The target was an AraC-type DNA-binding protein from Asanoa hainanensis.

Target sequence: MESADQYSPDDAKGLAQVLVDLVVSVLAQFDAASDAQHRLLHLKALDFIENHLTDPGLTPEGVAAAQSVSLRYLQMLFREQGWTIAGLIRQRRLERCRRELCEDTFRRRSVAAIGARWGFGDAAAFSRAFKRAFGTPPGEYRQRHATR

Starting minibinder sequence: MHHFERYIRLLREALEAVREVEHRVERRARHHHHHHHHHHREEEQIRILRMLLMMLETQIKFLEELERA

This is the structural model for those sequences.
């Protein structure tokens, strides 16, 4: 009855996430975090951010809560890599917009709709943020870089 | 397409973190000659950490096989 030979990427990703969550929980019971534990927690938080970028409720507080750590502690780990959590969320959302502006699948969508899809509800603010990050306004970027 | 590369990297970092903690506990266990309380606790911690290592290695191999498919 079931298709036992087909494994979706989402199922495999879910299993990996559960195992990493278990590791983080177990290691939290041990003293003094190592550099590897810091790198793991940072990567885990990045993965959470990537999986929730379209959620308008995504906040630095929510990322930290999902990792079962304080915001202060997680922000410290991000600062070691040159980011605030909020800044990284914004940058990753802008990068997703940039990618979609260049994909043929999204050619018929307005620049504003692509921005809104990734959590930018104000079109003018989106354009300014995009230009600040990538050097050109998003409409001009699409015109120059679309693959067709 | 690299569907699982990010997750393989995450699992490998988890593996390294568990290895580092396991080595630290092993060193502590070698320094304790006196009380069986410390010996039992550290042995249990080592067992848990080794179980996690095995699970992580198994999952990494699984995802690597899926990536090749």
């Amino acid at each position: 009855m079931e298709s036992a030979d087909q494994y979706s990427p989402d199922d495999a990703k879910g299993l990996a996430q559960v195992l990493v969550d278990l590791v983080v929980s177990v290691l939290a019971q041990f003293d003094a975090a190592s550099d590897a534990q810091h790198r793991l927690l940072h990567l885990k938080a990045l993965d959470f951010i990537e999986n929730h970028l379209t959620d308008p409720g995504l906040t630095p507080e929510g990322v930290a809560a999902a990792q079962s750590v304080s915001l202060r502690y997680l922000q410290m780990l991000f600062r070691e890599q040159g980011w605030t959590i909020a800044g990284l969320i914004r940058q990753r959302r802008l990068e997703r917009c940039r990618r979609e502006l260049c994909e043929d699948t999204f050619r018929r969508r307005s620049v504003a709709a692509i921005g809104a899809r990734w959590g930018f509800g104000d079109a003018a603010a989106f354009s300014r943020a995009f230009k600040r990050a990538f050097g050109t306004p998003p409409g001009e970027y699409r015109q120059r870089h679309a693959t067709r | 397409m690299h569907h699982f590369e990010r997750y393989i990297r995450l699992l490998r970092e988890a593996l390294e973190a568990v290895r580092e903690v396991e080595h630290r506990v092993e060193r502590r266990a070698r320094h304790h000659h006196h009380h069986h309380h410390h010996h039992h606790r550290e042995e249990e911690q080592i067992r848990i950490l080794r179980m996690l290592l095995m699970m992580l290695e198994t999952q990494i191999k699984f995802l690597e096989e899926l990536e090749r498919a």

All structures and effects on binding were predicted by computer, and none was measured.

The first design, F4V+A17V+Q45H, had lower predicted affinity than the starting binder, which remained the current lead. Binder Phe4 had rested against target Pro9 and Ala12, whereas the smaller valine made no lasting contact. Binder Val17 kept target Ala36 and exchanged Gln37 for Leu27, and His45 stayed on target Phe30. Losing the aromatic ring at position 4 was a plausible cause, although it was not tested alone.

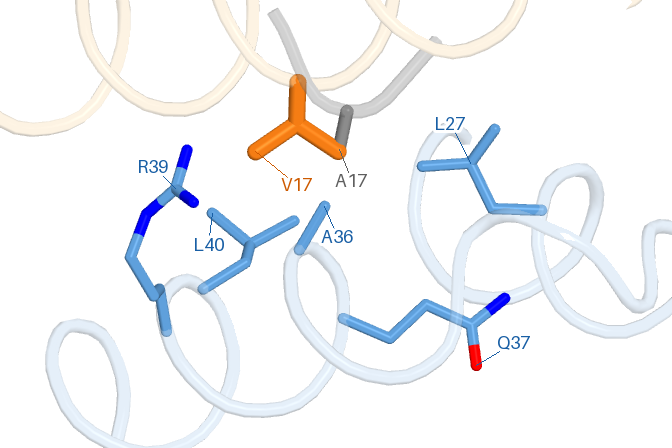
Binder substitution A17V, with the old side chain in gray, the new one in orange and target Leu27, Ala36, Gln37, Arg39 and Leu40 in blue. Each close-up shows one of several predicted models, with close polar atoms joined by dashes; a bond that most other predictions lack is treated as absent in the text.

H3G+F62R left predicted affinity about the same and was not kept. Binder His3 had touched target Pro9, while glycine only grazed target Lys13. Arg62 lay against target Tyr7 as the phenylalanine had, suggesting that neither original side chain was essential.

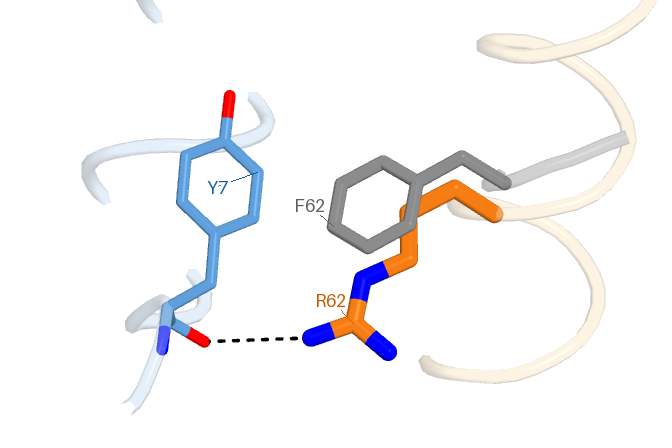
Binder substitution F62R beside target Tyr7.

R24Q+Q45I also made little difference to predicted affinity and was set aside. Glutamine at binder position 24 lost the arginine's hydrogen bond to the backbone of target Ala32. Ile45 preserved the contact with target Phe30, although binder Leu49 lost its own. The hydrogen bond appeared either dispensable here or offset by other changes.

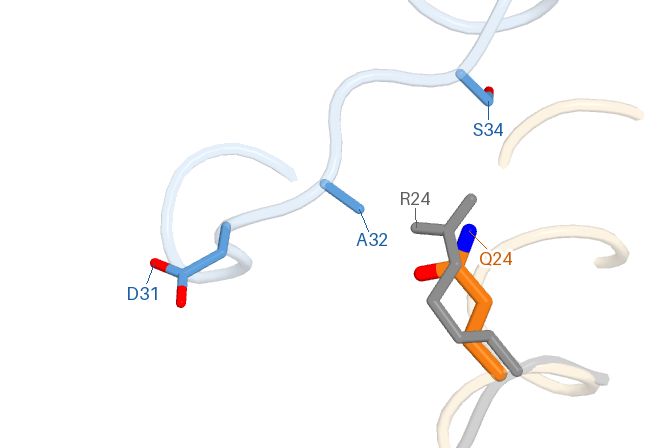
Binder substitution R24Q near target Asp31, Ala32 and Ser34.

With R6K+Q59M, predicted affinity was essentially unchanged, and the starting binder remained the current lead. Binder Lys6 kept the salt bridge to target Asp47 but lacked the arginine's hydrogen bond to target Asn51. Met59 reached target Leu15 and Ala16 in addition to Leu19. The extra nonpolar packing may have balanced the polar loss, or both may have been minor.

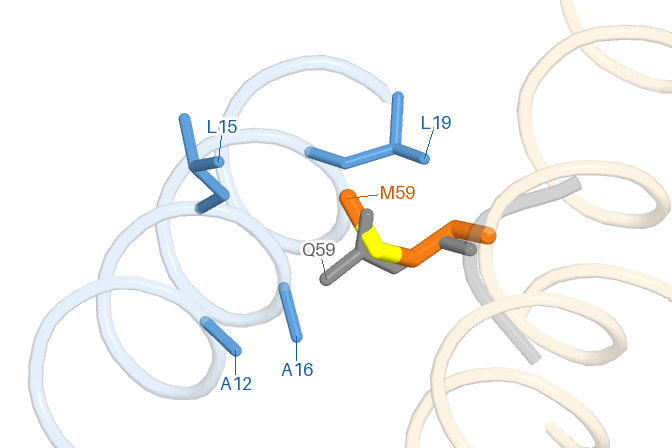
Binder substitution Q59M with target Ala12, Leu15, Ala16 and Leu19.

F4Y+A14T+K61R increased predicted affinity and became the current lead. Binder Tyr4 retained ring packing against target Pro9 and Ala12 and added a hydroxyl capable of hydrogen bonding. In the binder's first helix, Thr14 reached target Val20 as well as Val23 and Leu40, which the alanine had already touched, so its small branched side chain probably filled this hydrophobic patch more fully. Binder position 61 had no stable target contact before or after. Positions 4 and 14 were thus the likelier contributors, but their effects could not be separated.

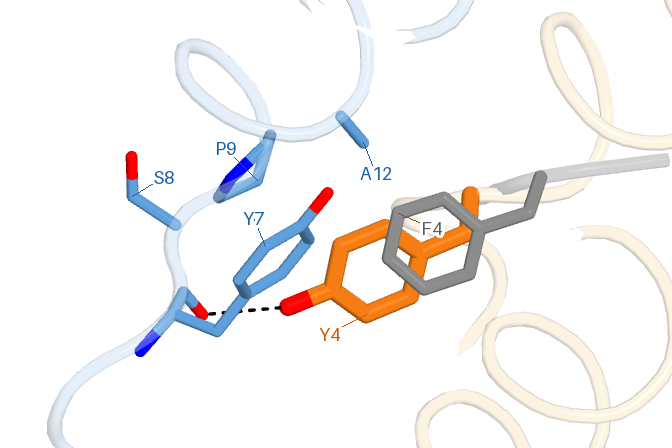
Binder substitution F4Y beside target Tyr7, Ser8, Pro9 and Ala12.

Adding M1S+A17I raised predicted affinity further, and both substitutions were carried forward in the current lead. Binder Ala17 had contacted only target Leu40 in the preceding lead, whereas isoleucine spanned target Ala36, Arg39 and Leu40. The gain came despite the loss of a salt bridge between binder Glu13 and target Arg39. Since neither residue at position 1 engaged the target, broader hydrophobic packing by Ile17 was the more likely explanation.

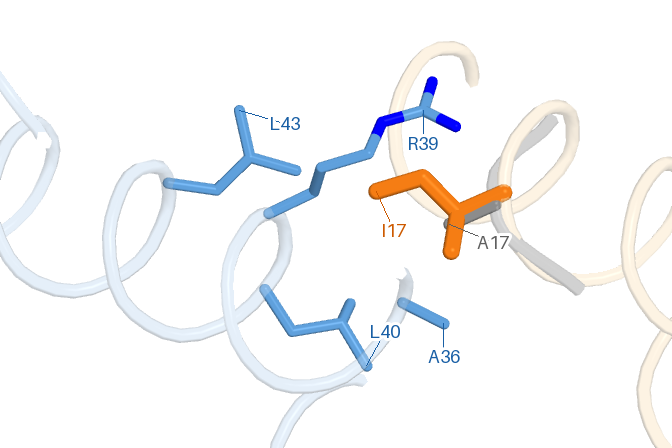
Binder substitution A17I among target Ala36, Arg39, Leu40 and Leu43.

Q59M+F62I decreased predicted affinity and was discarded. In the binder's second helix, Met59 still lay against target Leu15 and Leu19 but lacked the glutamine's hydrogen bond to target Tyr7. Ile62 also lost the phenylalanine's contact with that tyrosine. Because Q59M had been tolerated in an earlier design, the combined release of target Tyr7 may have been what mattered.

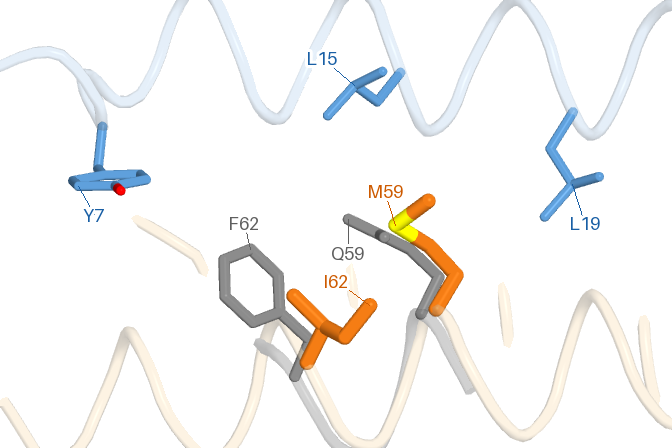
Binder substitutions Q59M+F62I with target Tyr7, Leu15 and Leu19.

For E20M+L56V+L63Y, predicted affinity fell below that of the current lead. Methionine replaced the salt bridge from binder Glu20 to target Arg39 with a nonpolar contact to target Ala36. The two leucines had been at the edge of contact, whereas Val56 met target Leu19 and Tyr63 packed against target Ala12 and Ala16, hydrogen bonding to their backbone. Binder Tyr4, however, lost target Pro9 and its hydrogen bond to the backbone of target Tyr7. The new contacts apparently did not repay these losses.

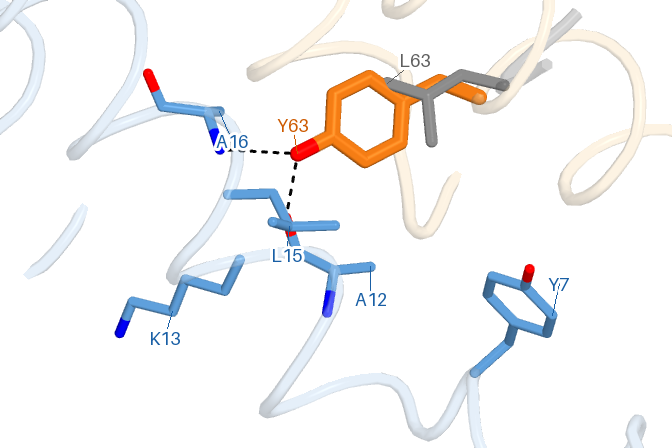
Binder substitution L63Y near target Tyr7, Ala12, Lys13, Leu15 and Ala16.

L49F+L52Q+F62H likewise lowered predicted affinity and was not retained. Binder Phe49 extended from target Phe30 to Val26 and Leu27, and His62 stayed on target Tyr7. Binder Leu52 had sat against target Leu22, Val23 and Val26; glutamine kept the valine contacts and hydrogen bonded to the Leu22 backbone. Burying a polar amide on this nonpolar surface may have cost more than the bond returned.

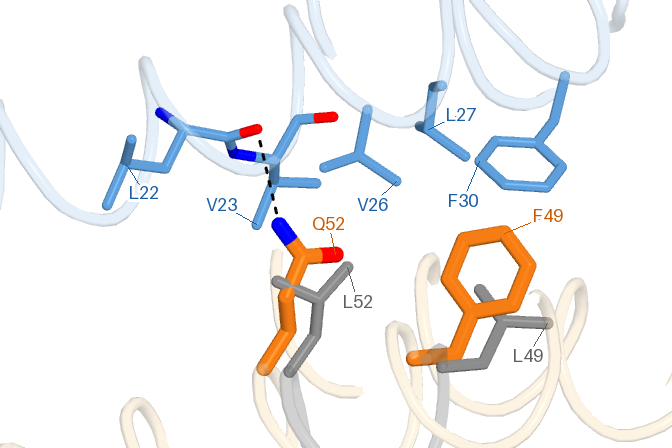
Binder substitutions L49F+L52Q with target Leu22, Val23, Val26, Leu27 and Phe30.

E13D+I17F+V18L produced a large decrease in predicted affinity, and the current lead stood. Binder Asp13 kept the contact with target Leu43. Phe17 gave up target Arg39, and both it and Leu18 reached target Leu27. Elsewhere, binder Arg24 lost its bond to the backbone of target Ala32, and binder Met55 left target Leu22. Enlarging two neighboring side chains may have crowded the first helix against the target.

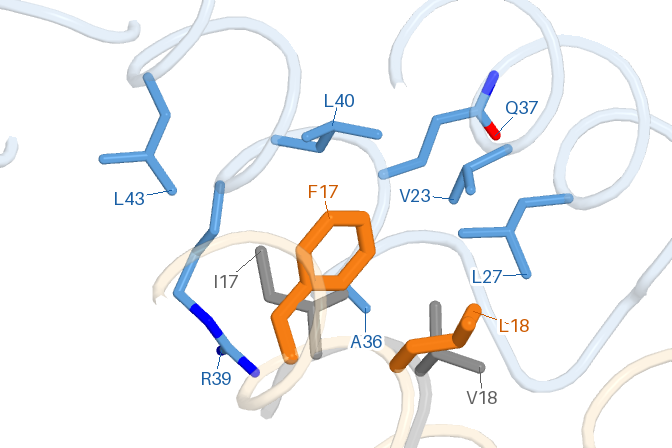
Binder substitutions I17F+V18L among target Val23, Leu27, Ala36, Arg39 and Leu40.

After I17V+Q59H, predicted affinity stayed close to that of the current lead, which was kept. Binder Val17 touched target Ala36, Arg39 and Leu40 just as isoleucine had, suggesting that either branched side chain suited this site and that valine was probably not the main fault in the first design. His59 remained on target Leu15 and Leu19 without the hydrogen bond to target Tyr7, so that bond alone seemed expendable.

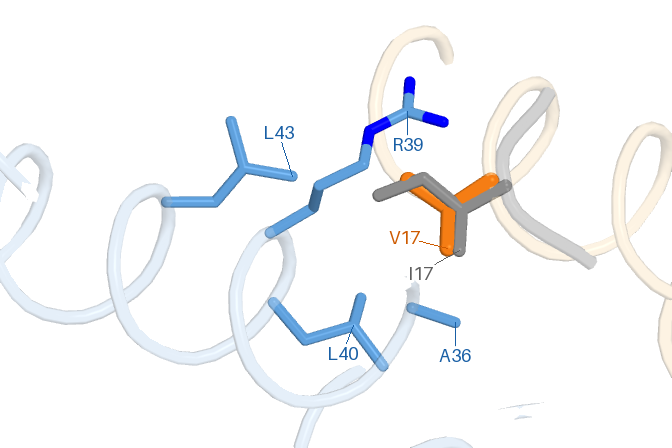
Binder substitution I17V beside target Ala36, Arg39, Leu40 and Leu43.

L10W+L11F+E20K sharply reduced predicted affinity and was rejected. Lysine at binder position 20 replaced the salt bridge to target Arg39 with a pairing of positive charges. Trp10 spread beyond target Val20 to Leu43 and Asp47, Phe11 kept target Ala16 and Leu19, and binder Thr14 lost target Val20. Charge repulsion and aromatic bulk could both have contributed.

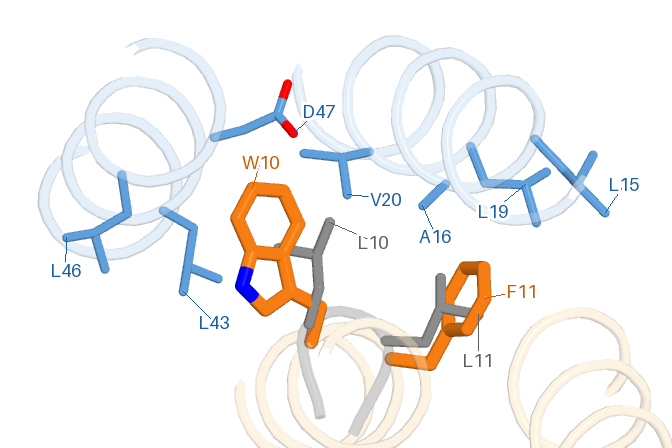
Binder substitutions L10W+L11F with target Ala16, Leu19, Val20, Leu43 and Asp47.

With Y4H+E13Q+L49Y, predicted affinity decreased, leaving the current lead in place. Binder Tyr4 had hydrogen bonded to the backbone of target Tyr7 and covered target Ser8, Pro9 and Ala12, while histidine only brushed the proline and alanine. Gln13 kept target Leu43, and Tyr49 added target Leu27 to Phe30. Binder Leu11, Thr14 and Val18 also lost hydrophobic contacts. As with F4V, a smaller residue at position 4 was a plausible source of the decline.

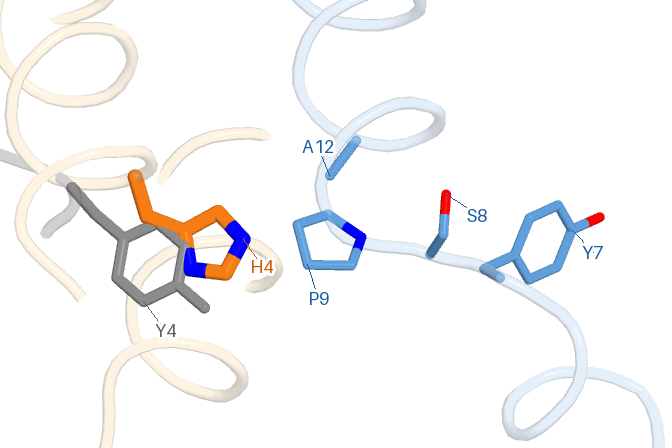
Binder substitution Y4H near target Tyr7, Ser8, Pro9 and Ala12.

Q45P+F62E+L66M had no clear effect on predicted affinity and was not adopted. Binder Pro45 still touched target Phe30, despite proline's tendency to disturb helices. Glu62 lost the phenylalanine's contact with target Tyr7, but Met66 maintained the leucine's. Packing from position 62 thus seemed optional while other binder residues held that tyrosine.

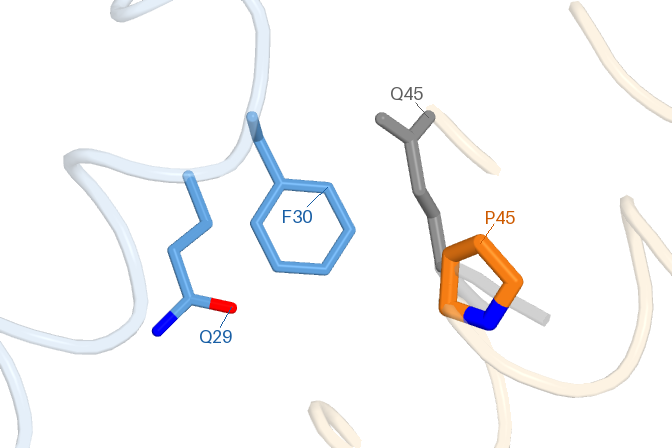
Binder substitution Q45P beside target Gln29 and Phe30.

E20T+V21E+L66R gave lower predicted affinity than the current lead and was dropped. Binder Thr20 lost the salt bridge to target Arg39 and found no stable replacement. Binder Val21 had rested on target Leu27 and Ala33; glutamate instead touched target Ala32 and bonded to the Ala33 backbone, while binder Arg24 lost its own backbone bond nearby. Arg66 stayed on target Tyr7. The missing salt bridge and the loss of nonpolar packing on Leu27 were both credible causes.

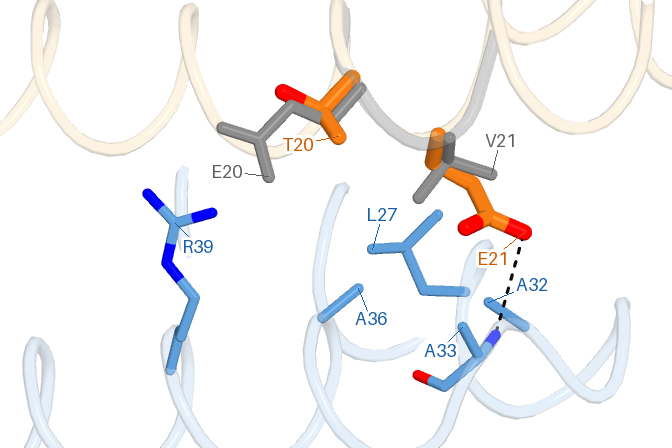
Binder substitutions E20T+V21E with target Leu27, Ala32, Ala33, Ala36 and Arg39.

Y4W+T14R+L66I caused a steep drop in predicted affinity and was not kept. Binder Arg14 left target Val23 and extended to Leu43, hydrogen bonding to its backbone. Trp4 lay on target Pro9 and Lys13 without the tyrosine's hydrogen bond, and Ile66 moved from target Tyr7 to Pro9. The whole binder shifted, bringing its Arg6 near the similarly charged target Arg92. A long, charged residue probably fitted poorly in the hydrophobic site of Thr14, although the tryptophan may also have driven the shift.

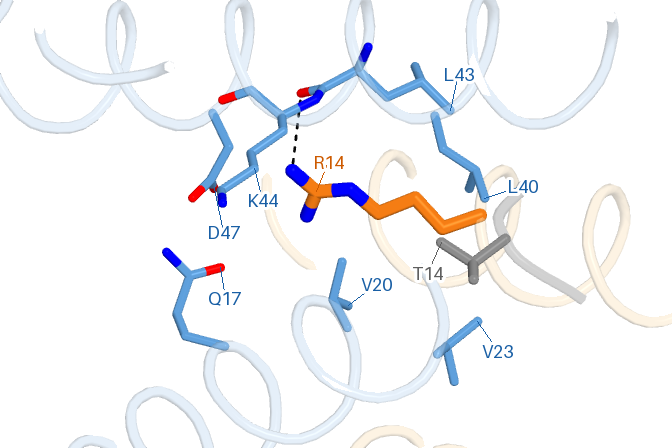
Binder substitution T14R among target Val20, Val23, Leu40 and Leu43.

Y7P+E22K+Q45E left predicted affinity roughly level and did not replace the current lead. Proline in place of binder Tyr7 kept target Ala12 and Lys13 but lost Ala16, which binder Leu10 picked up, perhaps in compensation. Binder position 22 remained out of steady contact, and Glu45 touched target Phe30 like every other residue tried there.

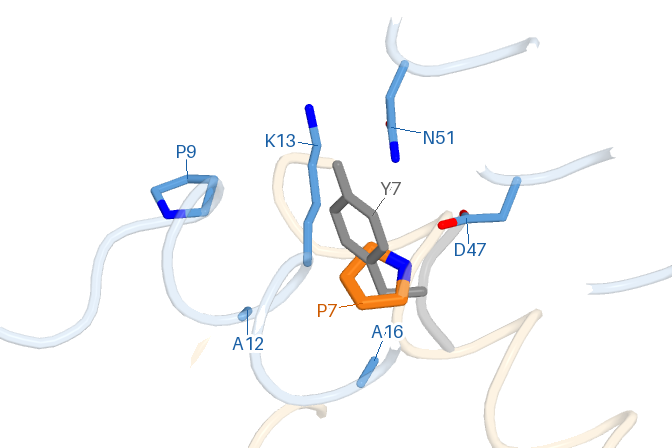
Binder substitution Y7P near target Pro9, Ala12, Lys13 and Ala16.

The best design overall carried M1S+F4Y+A14T+A17I+K61R. Its predicted affinity was much higher than that of the starting binder, and its interface was modelled with confidence.

Final sequence: SHHYERYIRLLRETLEIVREVEHRVERRARHHHHHHHHHHREEEQIRILRMLLMMLETQIRFLEELERA

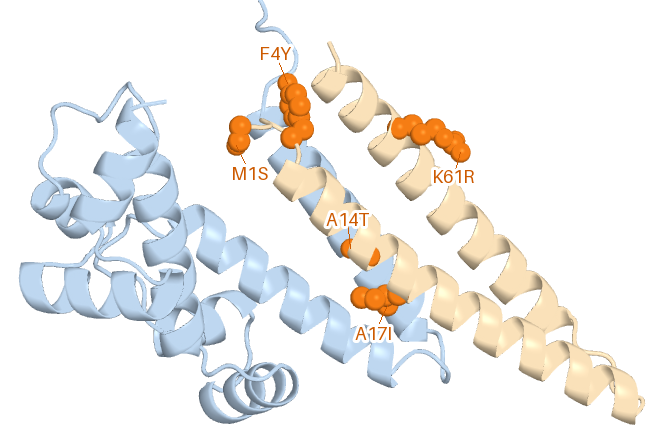
The final complex, with the target in pale blue, the binder in pale orange and side chains that differ from the start as orange spheres.

Taken together, the predictions favored a binder whose first helix laid modestly sized side chains along the target's hydrophobic surface. These were threonine at position 14 against target Val20, Val23 and Leu40, and isoleucine or valine at 17 against target Ala36, Arg39 and Leu40, supported by binder Leu10, Leu11, Val18 and Val21. They also favored tyrosine at position 4 over target Pro9 and Ala12, glutamate at 20 opposite target Arg39, and leucine at 52 on target Leu22, Val23 and Val26. Binder position 45 was permissive, and positions 59, 62 and 66 accepted some variation around target Tyr7.

Designs with lower predicted affinity pointed to what to avoid: a smaller residue at binder position 4, added bulk at 10, 11, 17 and 18, charged or strongly polar residues at 14, 21 and 52, and removal or reversal of the negative charge at 20. Because every design combined substitutions, these preferences for individual positions remained inferences.